The target was a cupin domain-containing protein from Gammaproteobacteria.

Target sequence: MPVKHIFSFDSLQNQAGQSVTAPAEVMLGGNPVTTDWPAFDSADGRVSIGIWESEEYHKIKQHPNEMEYCYILEGTVRISDKEGNSQEFSQGQAFIVQPGFDGVWESLGKVRKHYIICQCN

Starting nanobody (VHH), numbered sequentially along the chain: QVQLQESGGGLVQAGGSLRLSCAAAGRTDSLFLMGWFRQAPGKEREFVGTMILVTGKTYYADSVKGRFIISRDNAKNTVYLQMNSLKPEDTAVYYCAALDFGGPNGEPEYYWGQGTQVTVSS

Computed backbone of the complex, before any changes:
């Protein structure tokens, strides 16, 4: 039997996701409960890939030692840095949050994304 | 180090108003936000509202939107919470909080005041 080294996300969203509740201290508004569908976690814990979904969700975002790649599947995200510079990304757009980022994540209504998080230290 | 001093708490009848103040002292030049949390007896601390200091943008919990207004006085390093149309469920200890992304080690730090009691009678 051939060994499969290629995995698709097709079946992940048919499964119940994992509910994650953001701590009150980072919440700025919206529903703190989000849903995660992990697709891959490397054995050394340095790489995480999956699907994430939120309702309206505004929080402090901090990535001291991580890069995050986001591809927006649905909805609109606004990202603001600590200087107040802001960008929005919608369905079909992708962006990177680089290590050292401090700022704000805002899901402007329902958002679904693919994510890749890599430790960069 | 940052020190936060709340004032303005007290007893008020439902429908009334109070204004809380939070004065920041110490190394305040790198604070990212200042805001308010509250904790009622037997409940977890909950977010009330905050202001991003560099932009003045405000955020509010749904339970207080349209009733509470955050403002500031930069000359006094002070943030205010104007609480209007108060309800008995607003009864709680209100905490001022501040966040500094640029702490001495580059790690973010939250600073908390000691809290001020707000009691709303029916």
């Amino acid at each position: 039997m051939p060994v499969k080294h290629i995995f698709s996300f097709d079946s992940l969203q048919n499964q119940a996701g994992q509910s994650v509740t953001a701590p009150a201290e980072v919440m700025l508004g919206g529903n703190p409960v989000t849903t995660d569908w992990p697709a891959f976690d490397s054995a050394d814990g340095r790489v995480s890939i999956g699907i994430w979904e939120s309702e309206e969700y505004h929080k402090i975002k901090q990535h001291p030692n991580e890069m995050e790649y986001c591809y927006i599947l649905e909805g609109t995200v606004r990202i603001s840095d600590k200087e107040g510079n802001s960008q929005e990304f919608s369905q079909g757009q992708a962006f990177i949050v680089q290590p050292g980022f401090d700022g704000v994540w805002e899901s402007l209504g329902k958002v679904r994304k693919h994510y890749i998080i890599c430790q960069c230290n | 180090q940052v020190q936060l001093q709340e004032s303005g708490g007290g007893l008020v009848q439902a429908g009334g108003s109070l204004r809380l103040s939070c004065a920041a002292a110490g190394r305040t030049d790198s604070l990212f936000l200042m805001g308010w949390f509250r904790q009622a007896p037997g409940k977890e601390r909950e977010f009330v509202g905050t202001m991003i200091l560099v932009t003045g943008k405000t955020y509010y919990a749904d339970s207080v939107k349209g009733r509470f207004i955050i403002s500031r006085d930069n000359a006094k390093n002070t943030v205010y919470l104007q609480m209007n149309s108060l309800k008995p469920e607003d009864t709680a200890v209100y905490y001022c909080a501040a966040l500094d992304f640029g702490g001495p080690n580059g790690e973010p730090e939250y600073y908390w005041g000691q809290g001020t009691q707000v009691t709303v009678s029916s």

All structures and binding effects here were model predictions, and experiments might show something different.

## Candidate 1: F101G

The predicted outcome of F101G for engagement of the target was a loss. Phe101, in the binder's CDR3, had packed against the target's Ile60, Gln62, Lys82, Asp102 and Gly103. Glycine has no side chain to fill that space and only grazed Gln62, Lys82 and Asp102. The binder's Phe32 traded target Ile60 and Val104 for Gly103, and its Val54 reached target Lys82, but these shifts apparently could not make up for the missing ring. The starting design remained the baseline.

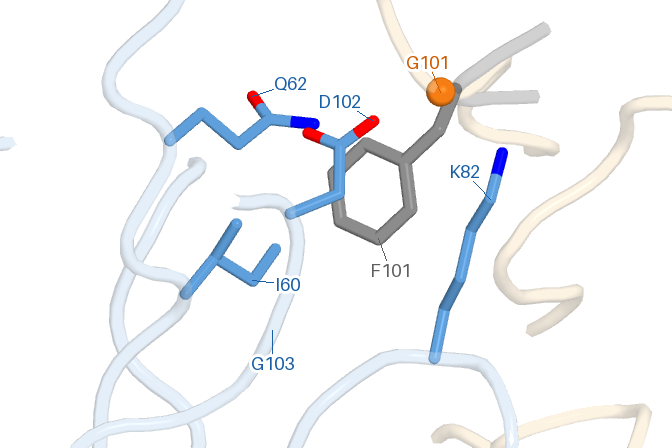
F101G is shown with the old side chain in gray, the new residue in orange, and target residues Ile60, Gln62, Lys82, Asp102 and Gly103 in blue. Dashes in these pictures mark polar contacts in a single prediction; the discussion ignores those that don't recur across predictions.

## Candidate 2: Y59H

For the binder in complex with the target, Y59H was predicted to reduce affinity sharply. Tyr59, in CDR2, had rested against the target's Leu28, His58 and Glu106 and formed a hydrogen bond with Glu106. With histidine, the binder could not be placed reliably. Its smaller, more polar ring was probably a poor partner for a nonpolar side chain like Leu28. Tyr59 stayed.

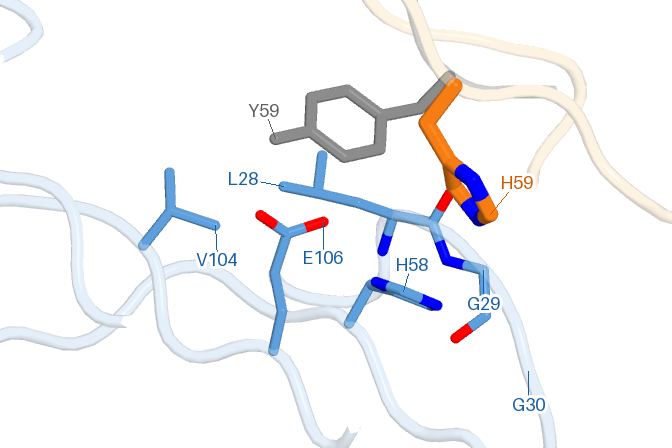
Y59H is laid onto the baseline's pose, near target Leu28, His58, Val104 and Glu106.

## Candidate 3: Y110F

The model said Y110F left the interface with the target about as strong as before. Tyr110, in CDR3, had both packed against the target's helical Glu25 and hydrogen-bonded to its backbone. Phenylalanine kept the packing and gave up the bond, while the binder's Phe32 lost contact with target Ile60. The ring therefore seemed to matter more than its hydroxyl. With nothing gained, the substitution was not carried forward.

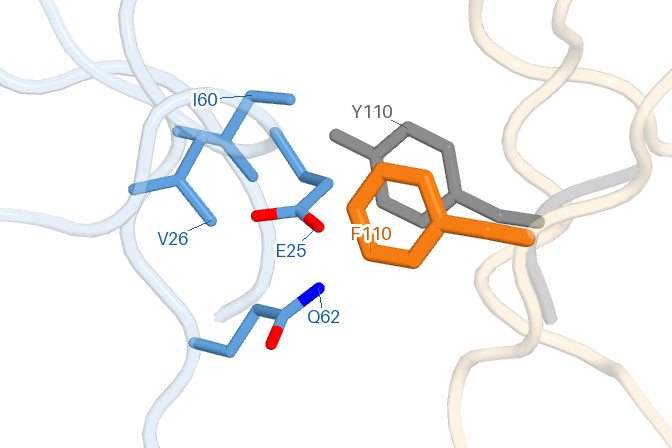
Y110F is shown with target Glu25, Val26, Ile60 and Gln62.

## Candidate 4: Y59F

Y59F brought essentially no change in predicted engagement of the target. Phenylalanine lay against the target's Leu28, His58 and Glu106 just as tyrosine had, lacking only the hydrogen bond to Glu106. That bond appeared dispensable, perhaps because water can satisfy a surface carboxylate about as well. The baseline kept tyrosine.

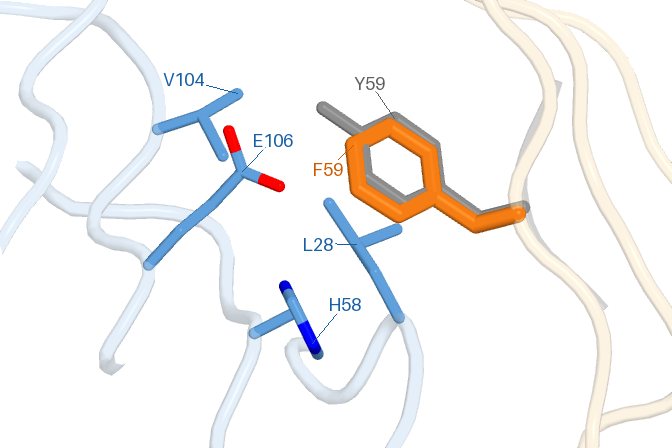
Y59F is shown with target Leu28, His58, Val104 and Glu106.

## Candidate 5: Y59W

In the modelled complex, Y59W was a strongly affinity-reducing change. No dependable binding arrangement emerged to replace the one in which Tyr59 met the target's Leu28, His58 and Glu106. Being aromatic was evidently not enough: tryptophan's fused rings may have been too broad for a site that accepted tyrosine and phenylalanine. The substitution was dropped.

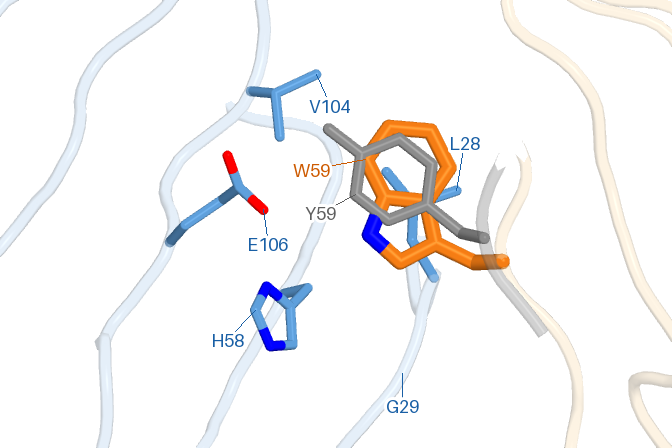
Y59W is shown with target Leu28, Gly29, His58, Val104 and Glu106.

## Candidate 6: F101D

The model said F101D greatly weakened the interface, and it gave no trustworthy position for the binder. Aspartate put a short, charged side chain where a ring had covered the target's Ile60 and Gly103. Although target Lys82 offered an opposite charge, target Asp102 offered a like one. The cost of burying a carboxylate there could explain why this fared worse than glycine. Phe101 was retained.

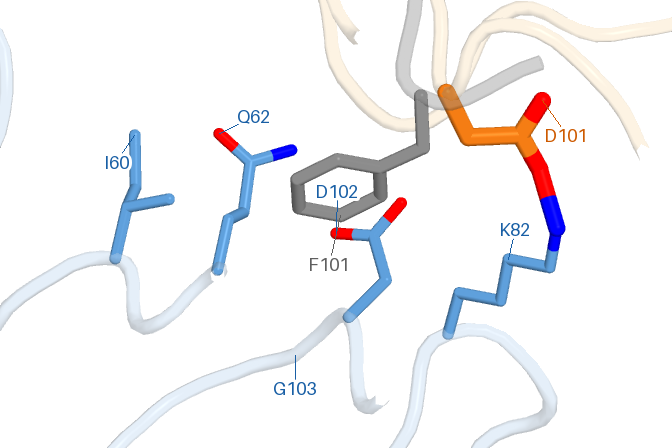
F101D is shown with target Ile60, Gln62, Lys82, Asp102 and Gly103.

## Candidate 7: Y59N

The predicted outcome of Y59N for engagement of the target was a large loss, with the binder's placement left uncertain. Asparagine can donate hydrogen bonds, but it is short and polar, and probably could not reproduce tyrosine's broad contact with the target's Leu28, His58 and Glu106. The baseline was unchanged.

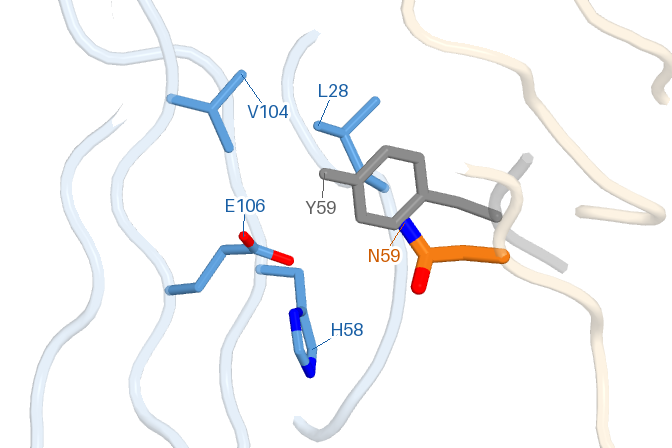
Y59N is shown with target Leu28, His58, Val104 and Glu106.

## Candidate 8: L33P

For the bound nanobody, L33P was computed to be an affinity-reducing change. Leu33, in CDR1, had made a hydrophobic contact with Ile60 on one of the target's strands, whereas proline only brushed it. Proline's side chain folds back onto the backbone, so it probably lacked leucine's reach and may also have constrained the loop. Leucine was kept.

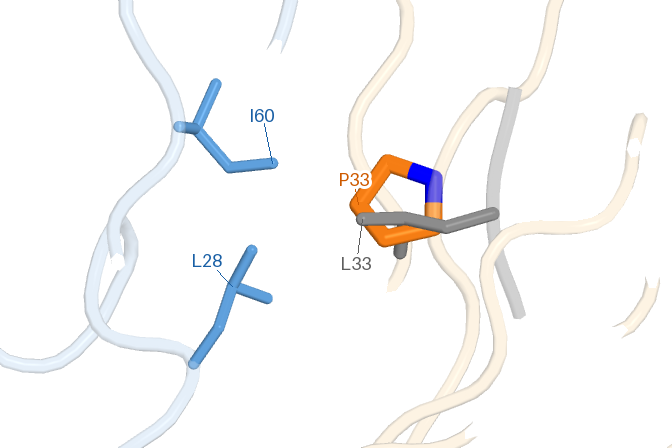
L33P is shown with target Leu28 and Ile60.

## Candidate 9: F32N

According to the model, F32N severely weakened the interface. Phe32, also in CDR1, had sat against the target's Ile60, Lys82 and Val104, where branched side chains and the lysine's hydrocarbon stem offered a largely nonpolar surface. The asparagine variant had no well-defined bound position, plausibly because a small amide could not cover that surface. It was set aside.

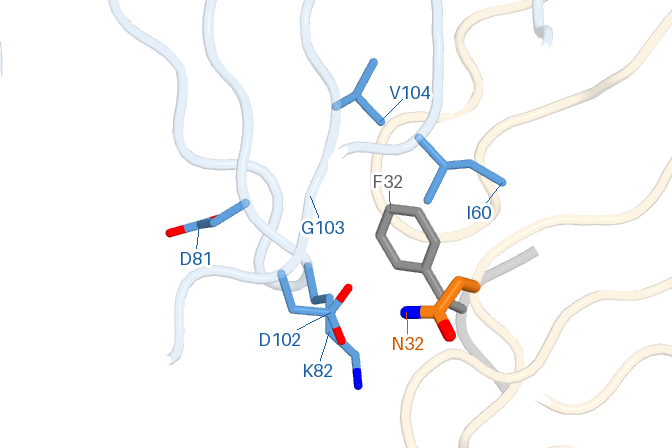
F32N is shown with target Ile60, Lys82, Val104 and neighboring residues.

## Candidate 10: Y59V

Y59V produced a large loss in predicted engagement of the target, and the binder again lacked a reliable placement. Valine is hydrophobic, but short and branched, and was unlikely to span the target's Leu28, His58 and Glu106 as tyrosine had. Together, the substitutions at position 59 pointed to a need for a flat, six-membered ring. Tyr59 remained in the baseline.

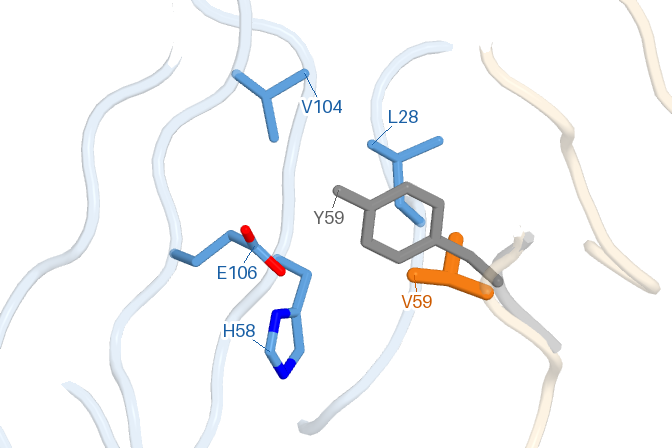
Y59V is laid onto the baseline's pose, near target Leu28, His58, Val104 and Glu106.

## Candidate 11: L33I

In complex with the target, the L33I variant had lower predicted affinity. Isoleucine still packed against the target's Ile60, so the contacts did not explain the drop. Like proline, it places bulk closer to the backbone than leucine does, which may have suited CDR1 less well. The substitution was not adopted.

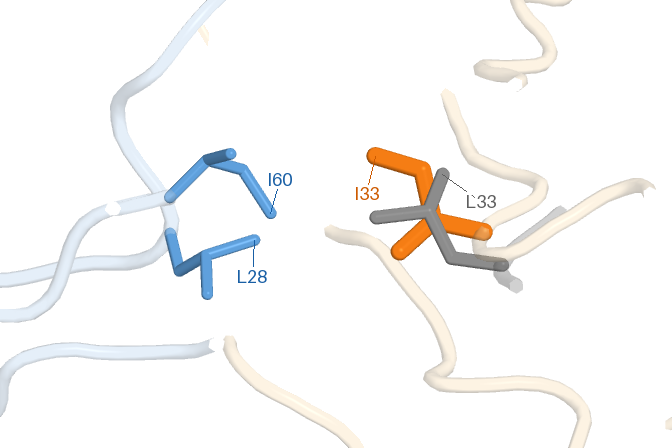
L33I is shown with target Leu28 and Ile60.

## Candidate 12: F101W

The model said F101W weakened the interface with the target. Tryptophan preserved phenylalanine's contacts with the target's Ile60, Gln62, Lys82 and Asp102 but lost Gly103. Elsewhere, the binder's framework Phe37 gained a contact with target Ala24. The larger ring system may have seated less snugly and shifted the binder a little. Phe101 stayed.

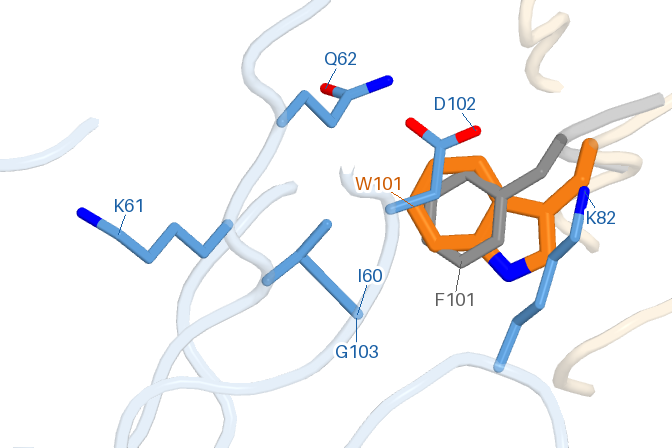
F101W is shown with target Ile60, Lys61, Gln62, Lys82, Asp102 and Gly103.

## Candidate 13: P108M

The predicted outcome of P108M for engagement of the target was an improvement. Pro108, in CDR3, had packed against the target's Gln62. Methionine instead reached Val26 in the target's helix, and its backbone formed a hydrogen bond with Gln62. Replacing proline both frees a backbone NH and allows a longer, flexible nonpolar side chain, and either could have helped. The gain came even though the binder's Phe32 and Leu99 lost their contacts with target Ile60. This candidate became the baseline.

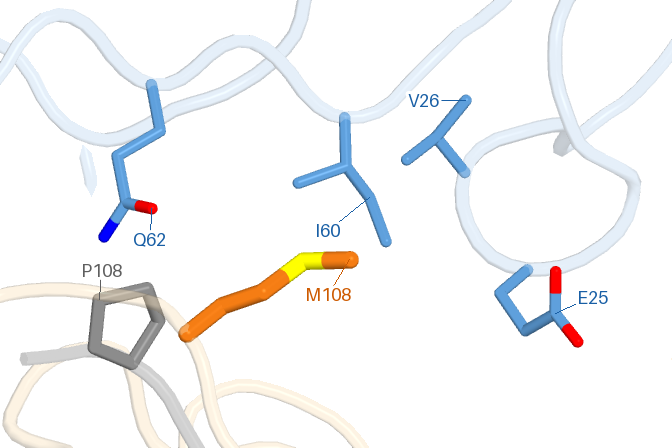
P108M is shown with target Glu25, Val26, Ile60 and Gln62.

## Candidate 14: F32E

For the binder in complex with the target, F32E was predicted to be strongly affinity-reducing. In the new baseline, Phe32 lay against the target's Lys82 and Val104; with glutamate, no convincing bound arrangement was found. Any attraction to Lys82 apparently failed to offset the lost ring. As with asparagine, a polar group seemed ill suited to this patch, and the baseline kept Phe32.

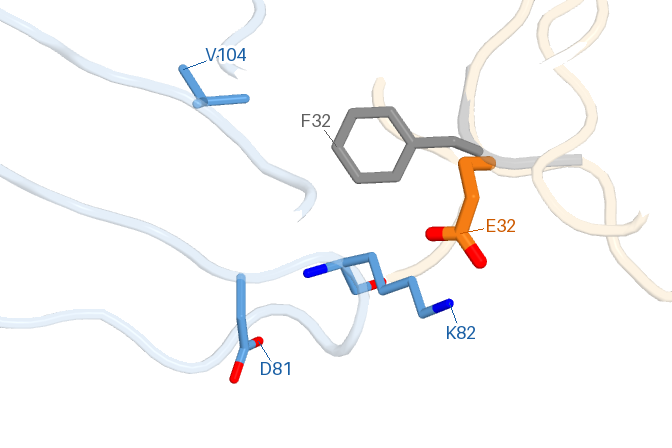
F32E is laid onto the baseline's pose, near target Asp81, Lys82 and Val104.

## Candidate 15: I52V

The model said I52V strengthened the interface with the target. Neither isoleucine nor valine at this CDR2 position made lasting contact with the target. The differences appeared in CDR3, where Met108 added contacts with target Glu25 and Ile60, and Phe101 gained packing against target Gln62. Removing a methyl group may have let the binder's loops settle more favorably, though the contacts did not reveal how. I52V joined P108M in the baseline.

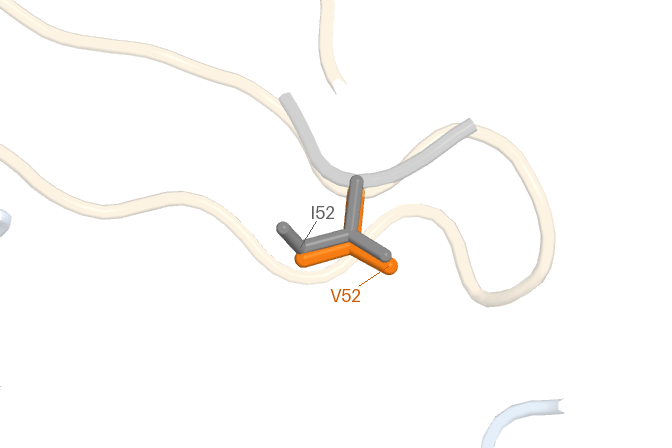
I52V is shown with no target residue close enough to be drawn.

## Candidate 16: Y110N

The outcome of Y110N for modelled engagement of the target was a large loss. Asparagine kept neither tyrosine's packing against the target's Glu25 nor its hydrogen bond to that residue's backbone. The binder's Met108 also lost its contact with Glu25 and its backbone hydrogen bond to target Gln62. Since phenylalanine had been tolerated earlier, the ring was the likely requirement, perhaps also bracing this stretch of CDR3. Tyr110 was retained.

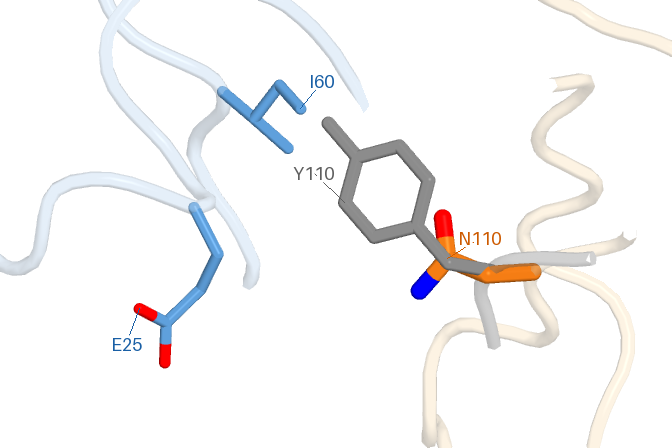
Y110N is shown with target Glu25 and Ile60.

## Candidate 17: E107K

In the predicted complex, E107K was roughly affinity-neutral. Glutamate and lysine at this CDR3 position both only skimmed the target's Gln62, which may be why reversing the charge mattered so little. The binder's Phe101 gained a backbone hydrogen bond to Gln62 without a clear overall benefit. The baseline kept Glu107.

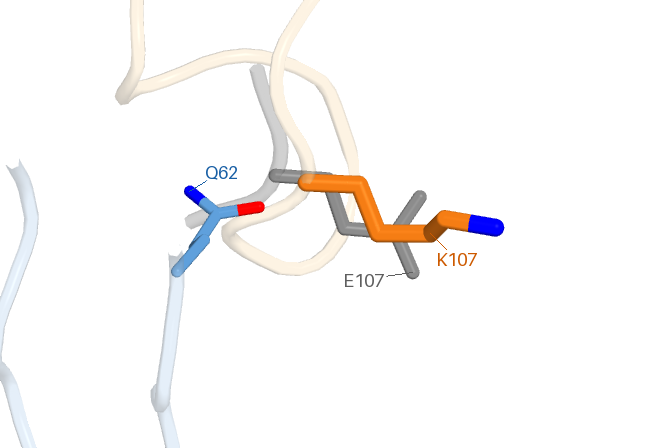
E107K is shown with target Gln62.

## Candidate 18: F101T

The model said F101T greatly weakened the interface. Threonine packed against the target's Gln62 and Asp102 and formed hydrogen bonds with Lys82 and Asp102, but gave up the ring's packing against Ile60, Lys82 and Gly103. Elsewhere, the binder's Tyr59 lost target His58 and its hydrogen bond to Glu106, and Met108 lost its backbone bond to Gln62. New contacts from binder Phe32, Tyr59 and Leu99 to target Gly103, Val104 and Ile60, respectively, did not compensate. Polar bonds seemed a poor exchange for a well-fitted ring, and the substitution was dropped.

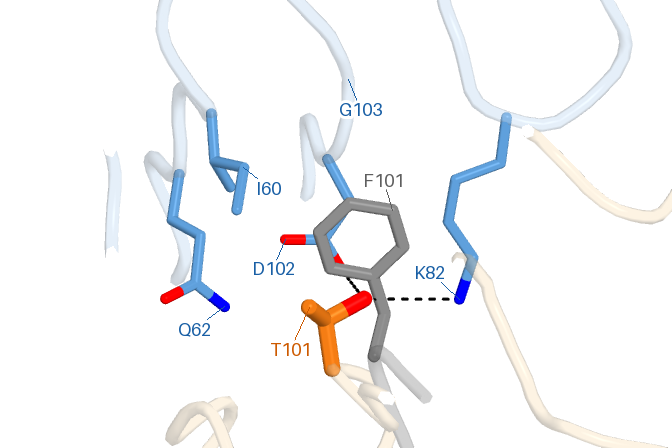
F101T is shown with target Ile60, Gln62, Lys82, Asp102 and Gly103.

## Final design

The best design was candidate 15, carrying P108M+I52V. It was predicted to engage the target far better than the starting nanobody, and its modelled interface was of moderate confidence.

Final sequence: QVQLQESGGGLVQAGGSLRLSCAAAGRTDSLFLMGWFRQAPGKEREFVGTMVLVTGKTYYADSVKGRFIISRDNAKNTVYLQMNSLKPEDTAVYYCAALDFGGPNGEMEYYWGQGTQVTVSS

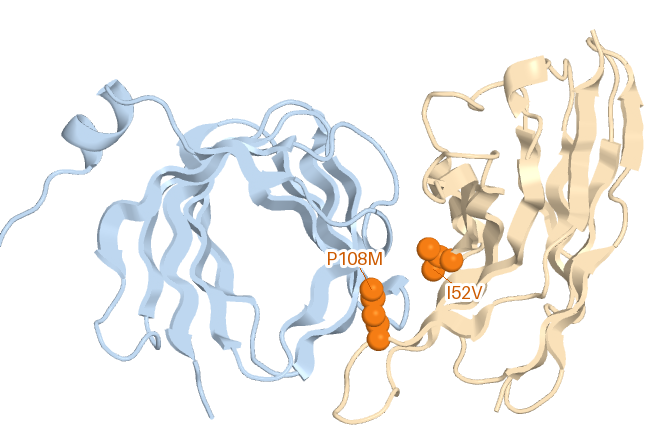
The whole final complex is shown with the target in pale blue, the binder in pale orange, and the substituted side chains, Val52 and Met108, as orange spheres.

## What the target wanted

The predictions favored aromatic rings at four binder positions. Phenylalanine suited position 101, against the target's Ile60, Gln62, Lys82, Asp102 and Gly103, and position 32, against Lys82 and Val104. Tyrosine or phenylalanine suited position 59, against Leu28, His58 and Glu106, and position 110, against Glu25. Each tyrosine hydroxyl appeared optional when removed on its own.

Among the aliphatic residues, the predictions preferred leucine at 33 for target Ile60, and methionine at 108 for target Glu25, Val26 and Ile60, with its backbone bonded to Gln62. Valine at 52 seemed to help indirectly, while position 107 accepted either charge. The binder's Lys57 kept a salt bridge with target Glu106 despite lying near the like charge of Arg78, but its contribution was never tested.

The predictions argued most strongly against small polar or acidic replacements for the rings, even when they formed new hydrogen bonds. They also disfavored tryptophan at 59 or 101, valine at 59, glycine at 101, and proline or isoleucine at 33. Overall, they favored nonpolar side chains whose size and shape closely matched each patch of the target.